Student: The target is a bacterial adenylate kinase, with this sequence: MRLIFLGPPGCGKGTQAQRIISDYRIPQISTGDLLRQAVRDKTALGKEAKKFMDRGELVPDEVVVGMVKERLLANDCKGGFLLDGFPRTVAQAEALDRTLQKMKLKLNAVVSIEVPDPEVVKRLAGRRTCPKCQAMYHVIFNPAQNQNVCDKCGSELYQRDDDQEDTIQARLEVYHRQTAPLIEYYQKQGLVKPVTGMGSIDEIYGRIRQALGDRAG

The starting design is a 63-residue minibinder: MSEPTPSEVRRAKKVFDEYFEDLLMSGSLKQFPERFQAILRYMMENKINLSESQLRYLERYFQ

Predicted starting complex, target first:
């Protein structure tokens, strides 16, 4: 099973990805993981990418795609993989397709977890975090027993800066601008599987499995 | 643009820090809202809370 996951911040993509990788026994691959693995393994591409990044320079697409190819050749990718955060441009998507074609592989689906923007804002803006123990609360969906007081350690809860509404709107705008061309690209190939990100973790997972042609259970 | 408030600068830095690695590997600052880009230009011009690599990136982008 060879997958790309797309979803806005707060859509539960990470939770769903953990279930998918566990049930299909496939690795999750992200750009951060690619860099960390390449640096750990001291590959030529990993060293090159690090030099560009340390200088504040764009990493050339052939370096990024090359690191993806090296990662996909690992034994744990033989049963498939889940790509998260790559590709991010149509040029990278085209390069990925060429790489997969040379490997005689195809993507099975591009799963797009969809949550209306107002719901994303509600989910993230209502989050409260304990600065001492990092426990997470939500003023509506998972409130602390005493308003703004951590149930676990009694510290005063705070709203993270990235959970402020204007910050959430900026993150959503970046997501939609980056993702729209990718969805269009993969829709022309019949690969996009839109899945509503509304409801319980289990309900969303069931929709994902159904979209992939599997029954959840 | 109007001069950003300290709160706007702090939040823009948080978002920029979050996305910076992705910008270098696969993204583009053009995908960010115009107000966000303007705040980053302000931060670059005044050298506020930017790492050396972040400053070099913004200098290339806004040149």
């Amino acid at each position: 099973m060879r997958l790309i996951f797309l979803g806005p911040p707060g859509c539960g993509k990470g939770t769903q990805a953990q279930r998918i990788i566990s049930d299909y026994r496939i690795p999750q691959i992200s750009t951060g993981d690619l860099l960390r693995q390449a640096v750990r393994d001291k590959t030529a591409l990993g060293k090159e990418a690090k030099k560009f990044m340390d200088r504040g320079e764009l990493v050339p697409d052939e370096v990024v795609v090359g690191m993806v190819k090296e990662r996909l050749l690992a034994n744990d990718c033989k049963g498939g993989f889940l790509l998260d955060g790559f590709p991010r441009t149509v040029a990278q998507a085209e390069a990925l397709d060429r790489t997969l074609q040379k490997m005689k592989l195809k993507l099975n689906a591009v799963v797009s977890i969809e949550v209306p923007d107002p719901e994303v804002v509600k989910r993230l803006a209502g989050r409260r975090t304990c600065p001492k123990c990092q426990a997470m609360y939500h003023v509506i969906f998972n409130p602390a027993q005493n308003q703004n007081v951590c149930d676990k350690c009694g510290s005063e809860l705070y709203q993270r800066d990235d959970d402020q509404e204007d910050t959430i709107q900026a993150r959503l705008e970046v997501y939609h601008r980056q993702t729209a061309p990718l969805i269009e690209y993969y829709q022309k190939q019949g690969l996009v599987k839109p899945v509503t990100g509304m409801g319980s973790i289990d309900e969303i997972y069931g929709r994902i499995r159904q979209a992939l042609g599997d029954r959840a259970g | 643009m109007s001069e950003p408030t300290p709160s706007e600068v702090r939040r823009a830095k948080k978002v920029f820090d979050e996305y910076f690695e992705d910008l270098l590997m696969s993204g583009s600052l053009k995908q960010f809202p115009e107000r966000f880009q303007a705040i980053l230009r302000y931060m670059m011009e005044n050298k506020i809370n930017l790492s050396e690599s972040q400053l070099r990136y913004l200098e290339r982008y806004f040149q």

How does it sit?

Tutor: All structures and binding changes here are computed predictions, not observations. The binder's first helix lies across the site, with Arg10, Arg11, Glu18 and Asp22 forming salt bridges to target Asp161, Asp166, Arg171 and Arg88, respectively. Binder Leu24 and Met25 nestle around target Met53. The following loop meets the target helix carrying Val174 and Arg177, while the binder's third helix rests by target Arg55 and Gly56. Each trial is compared with the reference, the best design so far.

Student: Would L24M disrupt binding?

Tutor: Yes, severely, in the prediction. Leu24 lies against target Met53, Gly56 and Glu57, and its backbone hydrogen-bonds to Val59. With methionine, no reliable binding arrangement emerges. Leucine's branched shape may brace this spot better than a flexible chain.

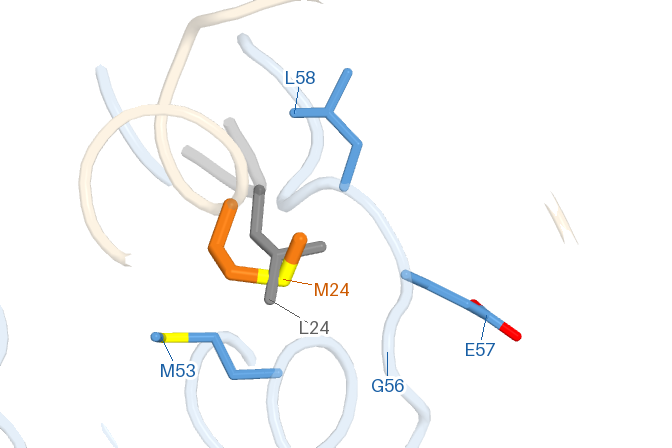
L24M near target Met53, Gly56, Glu57 and Leu58, with the old side chain gray, the new one orange and target residues blue. In every panel, a dashed line is a polar contact in that particular model; the text goes by what most predictions agree on, which may be fewer bonds.

Student: Which way does F36W move binding?

Tutor: Upward: predicted binding improves. Phe36, in the second helix, has no consistent target contact, whereas the larger tryptophan reaches target Thr167 and Ala170, probably filling a gap. Binder Arg11 also gains a hydrogen bond to Thr167, and Lys14 a salt bridge to target Asp162. This becomes the reference.

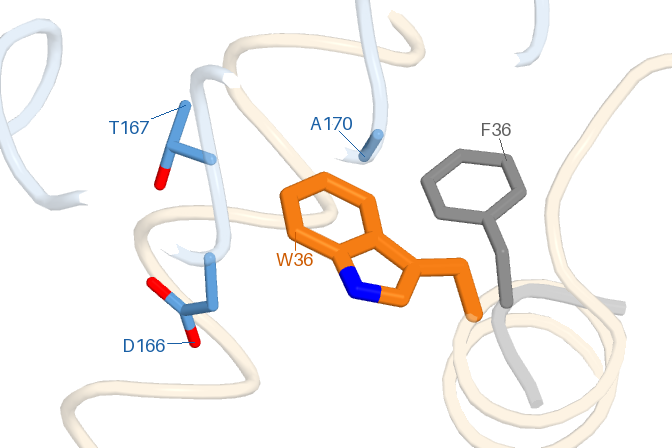
F36W near target Asp166, Thr167 and Ala170.

Student: Would E18D with F32K be worth keeping?

Tutor: No, predicted binding declines sharply. Glu18 pairs with target Arg171, while Phe32 covers target Val174, and the variant cannot be placed with confidence. Aspartate shortens the reach and lysine puts charge on a nonpolar contact, but either could be responsible.

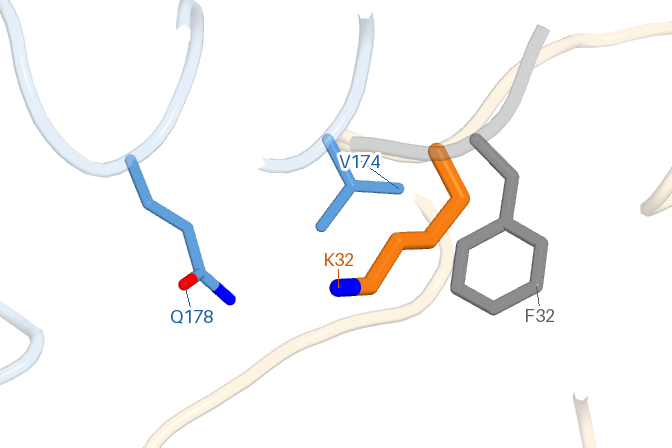
F32K near target Val174 and Gln178.

Student: If I introduce Y19I, does binding go down?

Tutor: Yes, it is predicted to drop. Tyr19, in the first helix, leans on target Val174, while isoleucine makes no lasting contact. A compact hydrocarbon apparently cannot replace what tyrosine supplies.

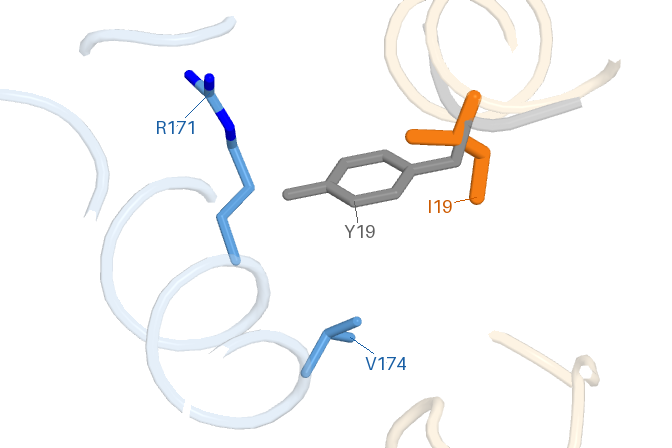
Y19I near target Arg171 and Val174.

Student: Does K14I tend to improve or spoil binding?

Tutor: It is expected to spoil it. Isoleucine touches target Asp161 but gives up Lys14's salt bridge to Asp162, and binder Met25 loses its backbone hydrogen bond to target Gln92. This acidic patch probably prefers a positive partner.

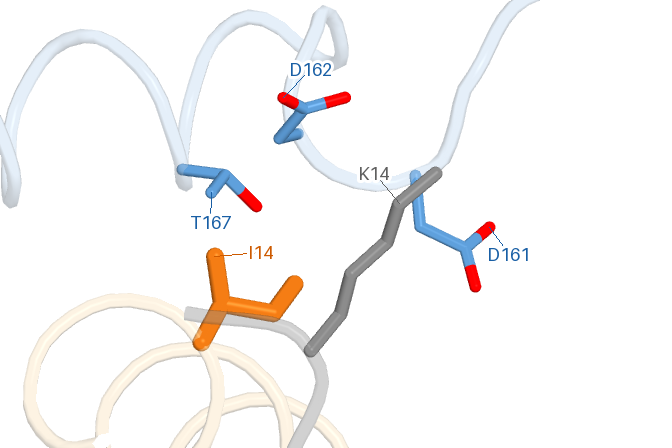
K14I near target Asp161, Asp162 and Thr167.

Student: Is P33W worse than the reference?

Tutor: Yes, far worse as modelled. Pro33 fits against target Ala170 and Glu173, and tryptophan leaves no credible placement. The bulky ring may crowd that helix, or the binder's loop may need proline's rigidity.

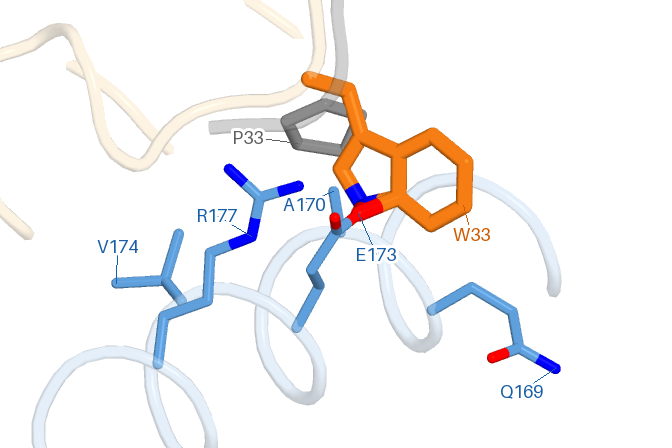
P33W near target Ala170, Glu173, Val174 and Arg177.

Student: Would E18Q with E21L disrupt binding?

Tutor: Yes, predicted binding suffers. The first-helix glutamates form salt bridges, Glu18 with target Arg171 and Glu21 with target Arg36. Both vanish: Gln18 only grazes target Asp162, and Leu21 settles against target Gly32 and Leu35. Lost charge pairing is a plausible cause, though neither substitution is isolated.

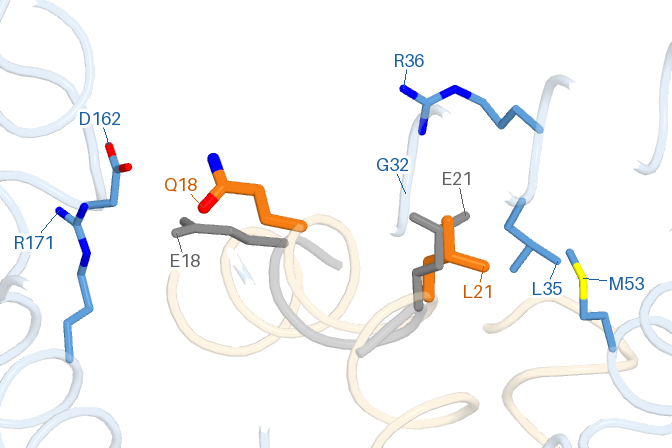
E18Q and E21L near target Gly32, Leu35, Arg36, Met53, Asp162 and Arg171.

Student: In which direction does R56K take binding?

Tutor: Neither, by the prediction. Lysine rests against target Arg55 much as the binder's Arg56 does, suggesting that this third-helix contact has no special need for arginine. The reference stays.

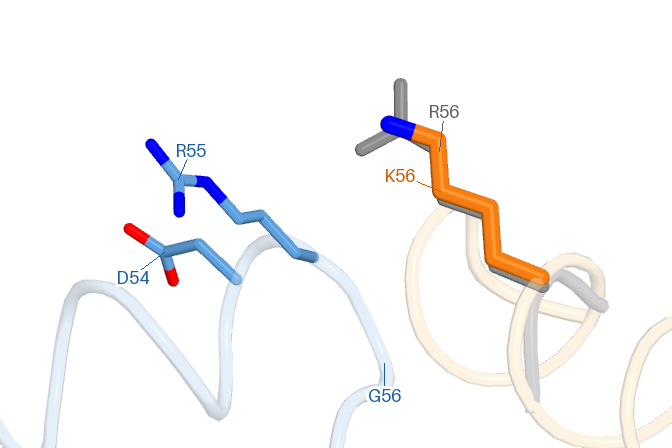
R56K near target Asp54, Arg55 and Gly56.

Student: Is Y19F worth adopting?

Tutor: No, computed binding declines. Phenylalanine keeps tyrosine's contact with target Val174, though binder Lys14 loses its salt bridge and Met25 its contact with target Val59. The hydroxyl seems to matter, but the contacts do not show why.

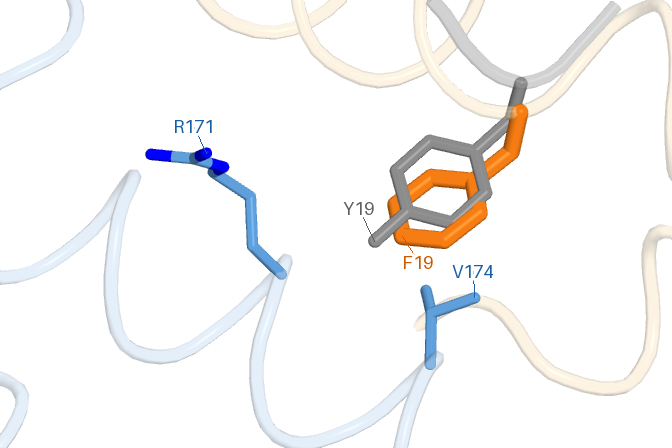
Y19F near target Arg171 and Val174.

Student: Does binding go down with M25F?

Tutor: Yes, it is expected to fall. Met25 sits among target Met53, Val59, Val64 and Met67. Phenylalanine keeps those neighbors and adds Leu35, so missing contacts are not the explanation. Perhaps this hydrophobic pocket accommodates a flexible chain better than a rigid ring.

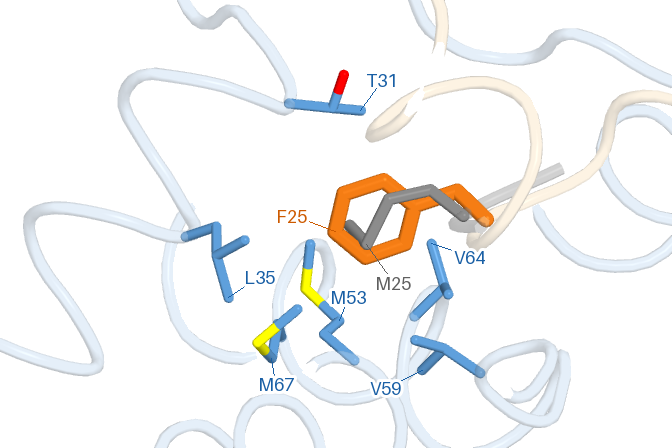
M25F near target Thr31, Leu35, Met53, Val59, Val64 and Met67.

Student: Does K30S help or harm binding?

Tutor: It seems to do neither in the model. This loop position hydrogen-bonds to target Arg177 through its backbone, which serine does equally well. The reference keeps Lys30.

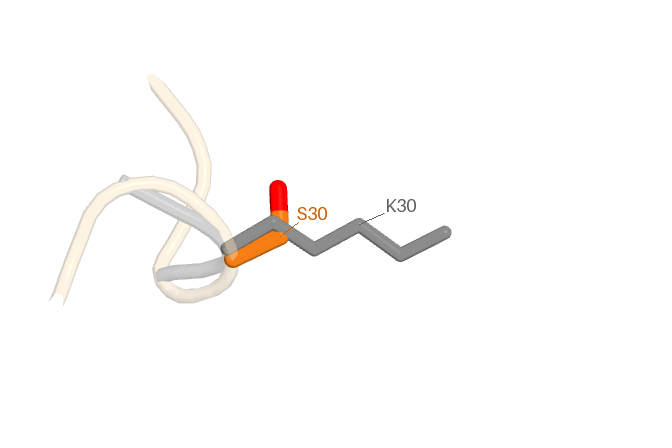
K30S, with no target residue close enough to be drawn.

Student: Does R56I bind worse than the reference?

Tutor: No, it is predicted to be about equivalent. Isoleucine only brushes target Arg55, where arginine rests against it, so that contact probably contributes little. Arg56 stays.

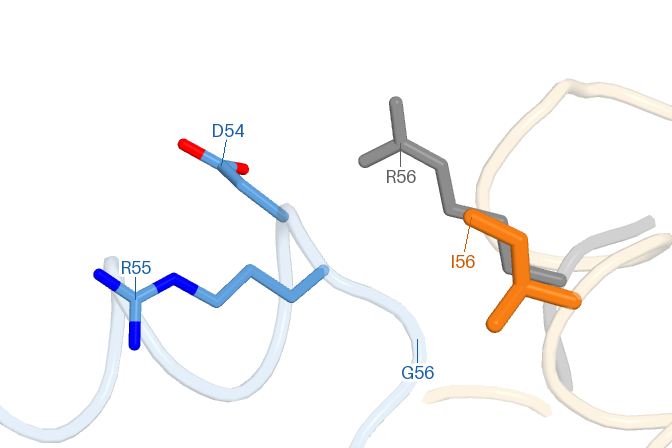
R56I near target Asp54, Arg55 and Gly56.

Student: Would W36Q disrupt binding?

Tutor: Yes, modelled binding weakens. Glutamine still touches target Ala170 but loses Thr167. The Arg11 hydrogen bond and Lys14 salt bridge that arrived with tryptophan also disappear, supporting the idea that its broad ring steadies this region.

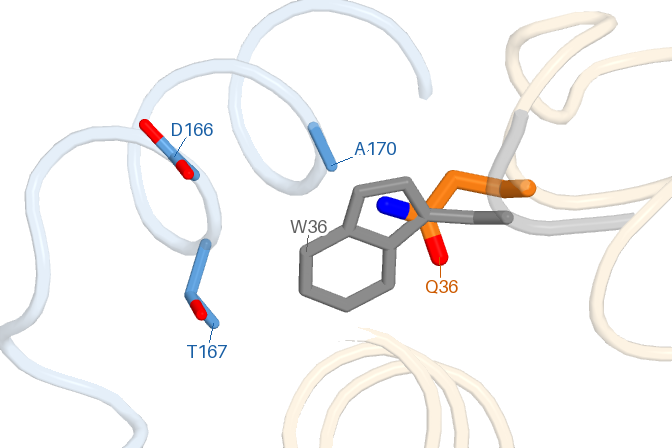
W36Q near target Asp166, Thr167 and Ala170.

Student: Which way does binding move with Q31N and I48L together?

Tutor: Upward, according to the prediction. The shorter Asn31 keeps the loop against target Val174 and Arg177 but gives up Gln31's hydrogen bond to Gln178. Loop position 48 has no regular target contact before or after. The contacts do not explain the gain, and neither substitution can take sole credit. Both enter the reference.

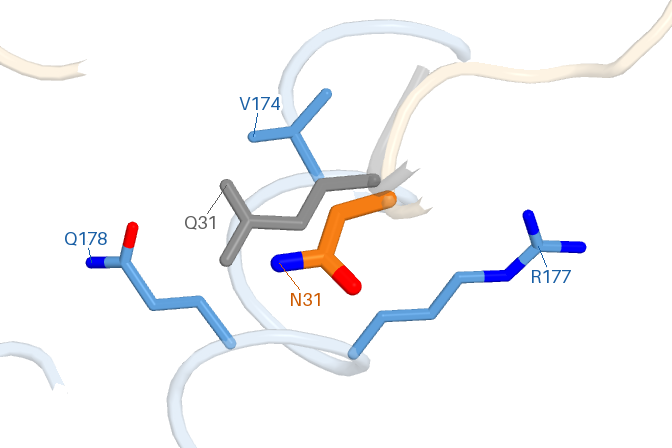
Q31N near target Val174, Arg177 and Gln178.

Student: Would S26G be worth keeping?

Tutor: Yes, predicted binding improves, and it joins the reference. Ser26, just past the first helix, hydrogen-bonds to target Arg88 and Gln92. Glycine merely skims them, but neighboring Met25 gains a backbone hydrogen bond to Arg88. Glycine's small size and flexibility may let the backbone settle more favorably.

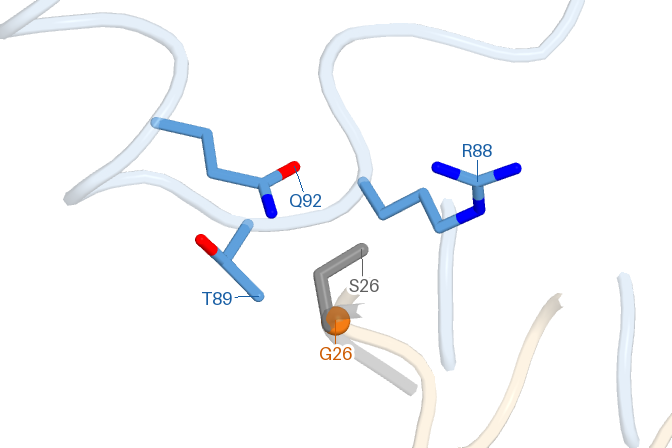
S26G near target Arg88, Thr89 and Gln92.

Student: If I introduce E18F, does binding drop?

Tutor: Yes, in the model it does. Phenylalanine removes a like-charge encounter with target Asp162, but loses the Arg171 salt bridge and finds no stable contact. Met25's backbone bond to Arg88 goes too. The salt bridge apparently outweighs the repulsion.

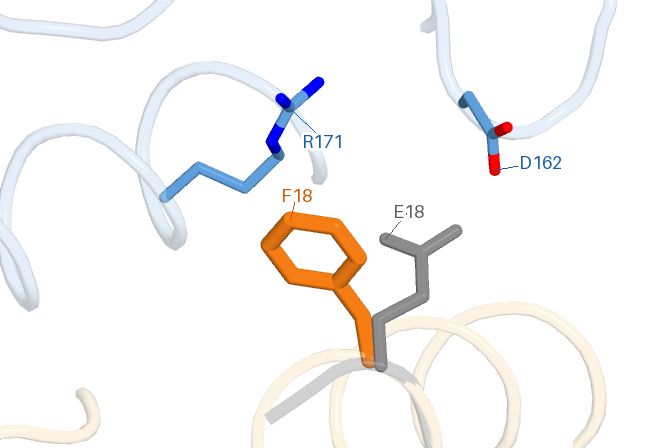
E18F near target Asp162 and Arg171.

Student: Does S53Y improve or spoil binding?

Tutor: It is predicted to spoil it. Ser53, in the third helix, lightly touches the target from Met53 to Gly56. Tyrosine presses against target Asp54 and Arg55, while binder Tyr57 loses contact with Gly56. The added bulk may nudge the helix out of place.

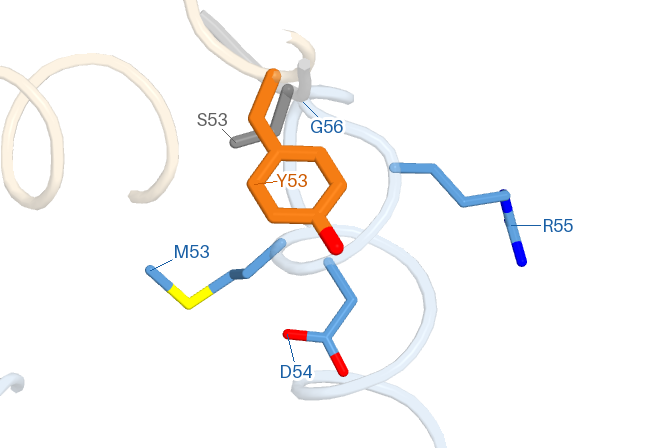
S53Y near target Met53, Asp54, Arg55 and Gly56.

Student: Which design is best overall?

Tutor: The one carrying S26G, Q31N, F36W and I48L. It is predicted to bind far better than the starting design, with a confidently modelled interface. Its sequence is: MSEPTPSEVRRAKKVFDEYFEDLLMGGSLKNFPERWQAILRYMMENKLNLSESQLRYLERYFQ

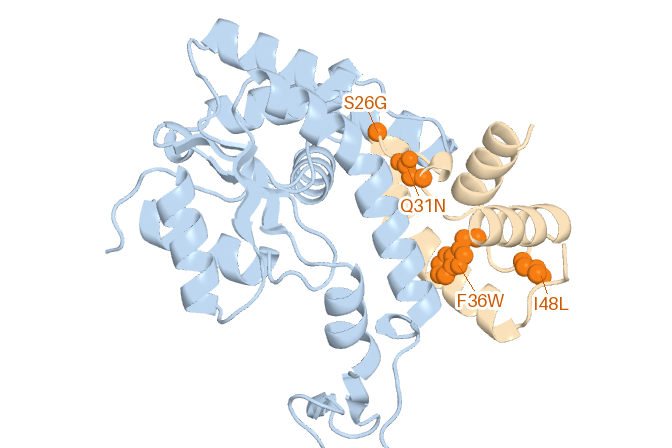
The final complex, with the target pale blue, the binder pale orange and side chains that differ from the start as orange spheres.

Student: What does this target want from a binder?

Tutor: The predictions favor complementary charges along the first helix, notably Lys14 facing target Asp162 and Glu18 facing Arg171. Arg10, Arg11, Glu21 and Asp22 also form salt bridges, though none is varied alone.

They favor particular shapes at the packing contacts: branched Leu24 and flexible Met25 around target Met53, Tyr19 with its hydroxyl by Val174, compact Pro33 against Ala170, and broad Trp36 over Thr167 and Ala170. Glycine suits binder position 26. Support for Phe32, Asn31 and Leu48 comes only from paired substitutions, while positions 30 and 56 tolerate the replacements tried.

They argue against trading salt bridges for hydrophobic side chains and against large rings at binder positions 25, 33 and 53. Even substitutions that look conservative, at positions 19 and 24, are predicted to cost binding.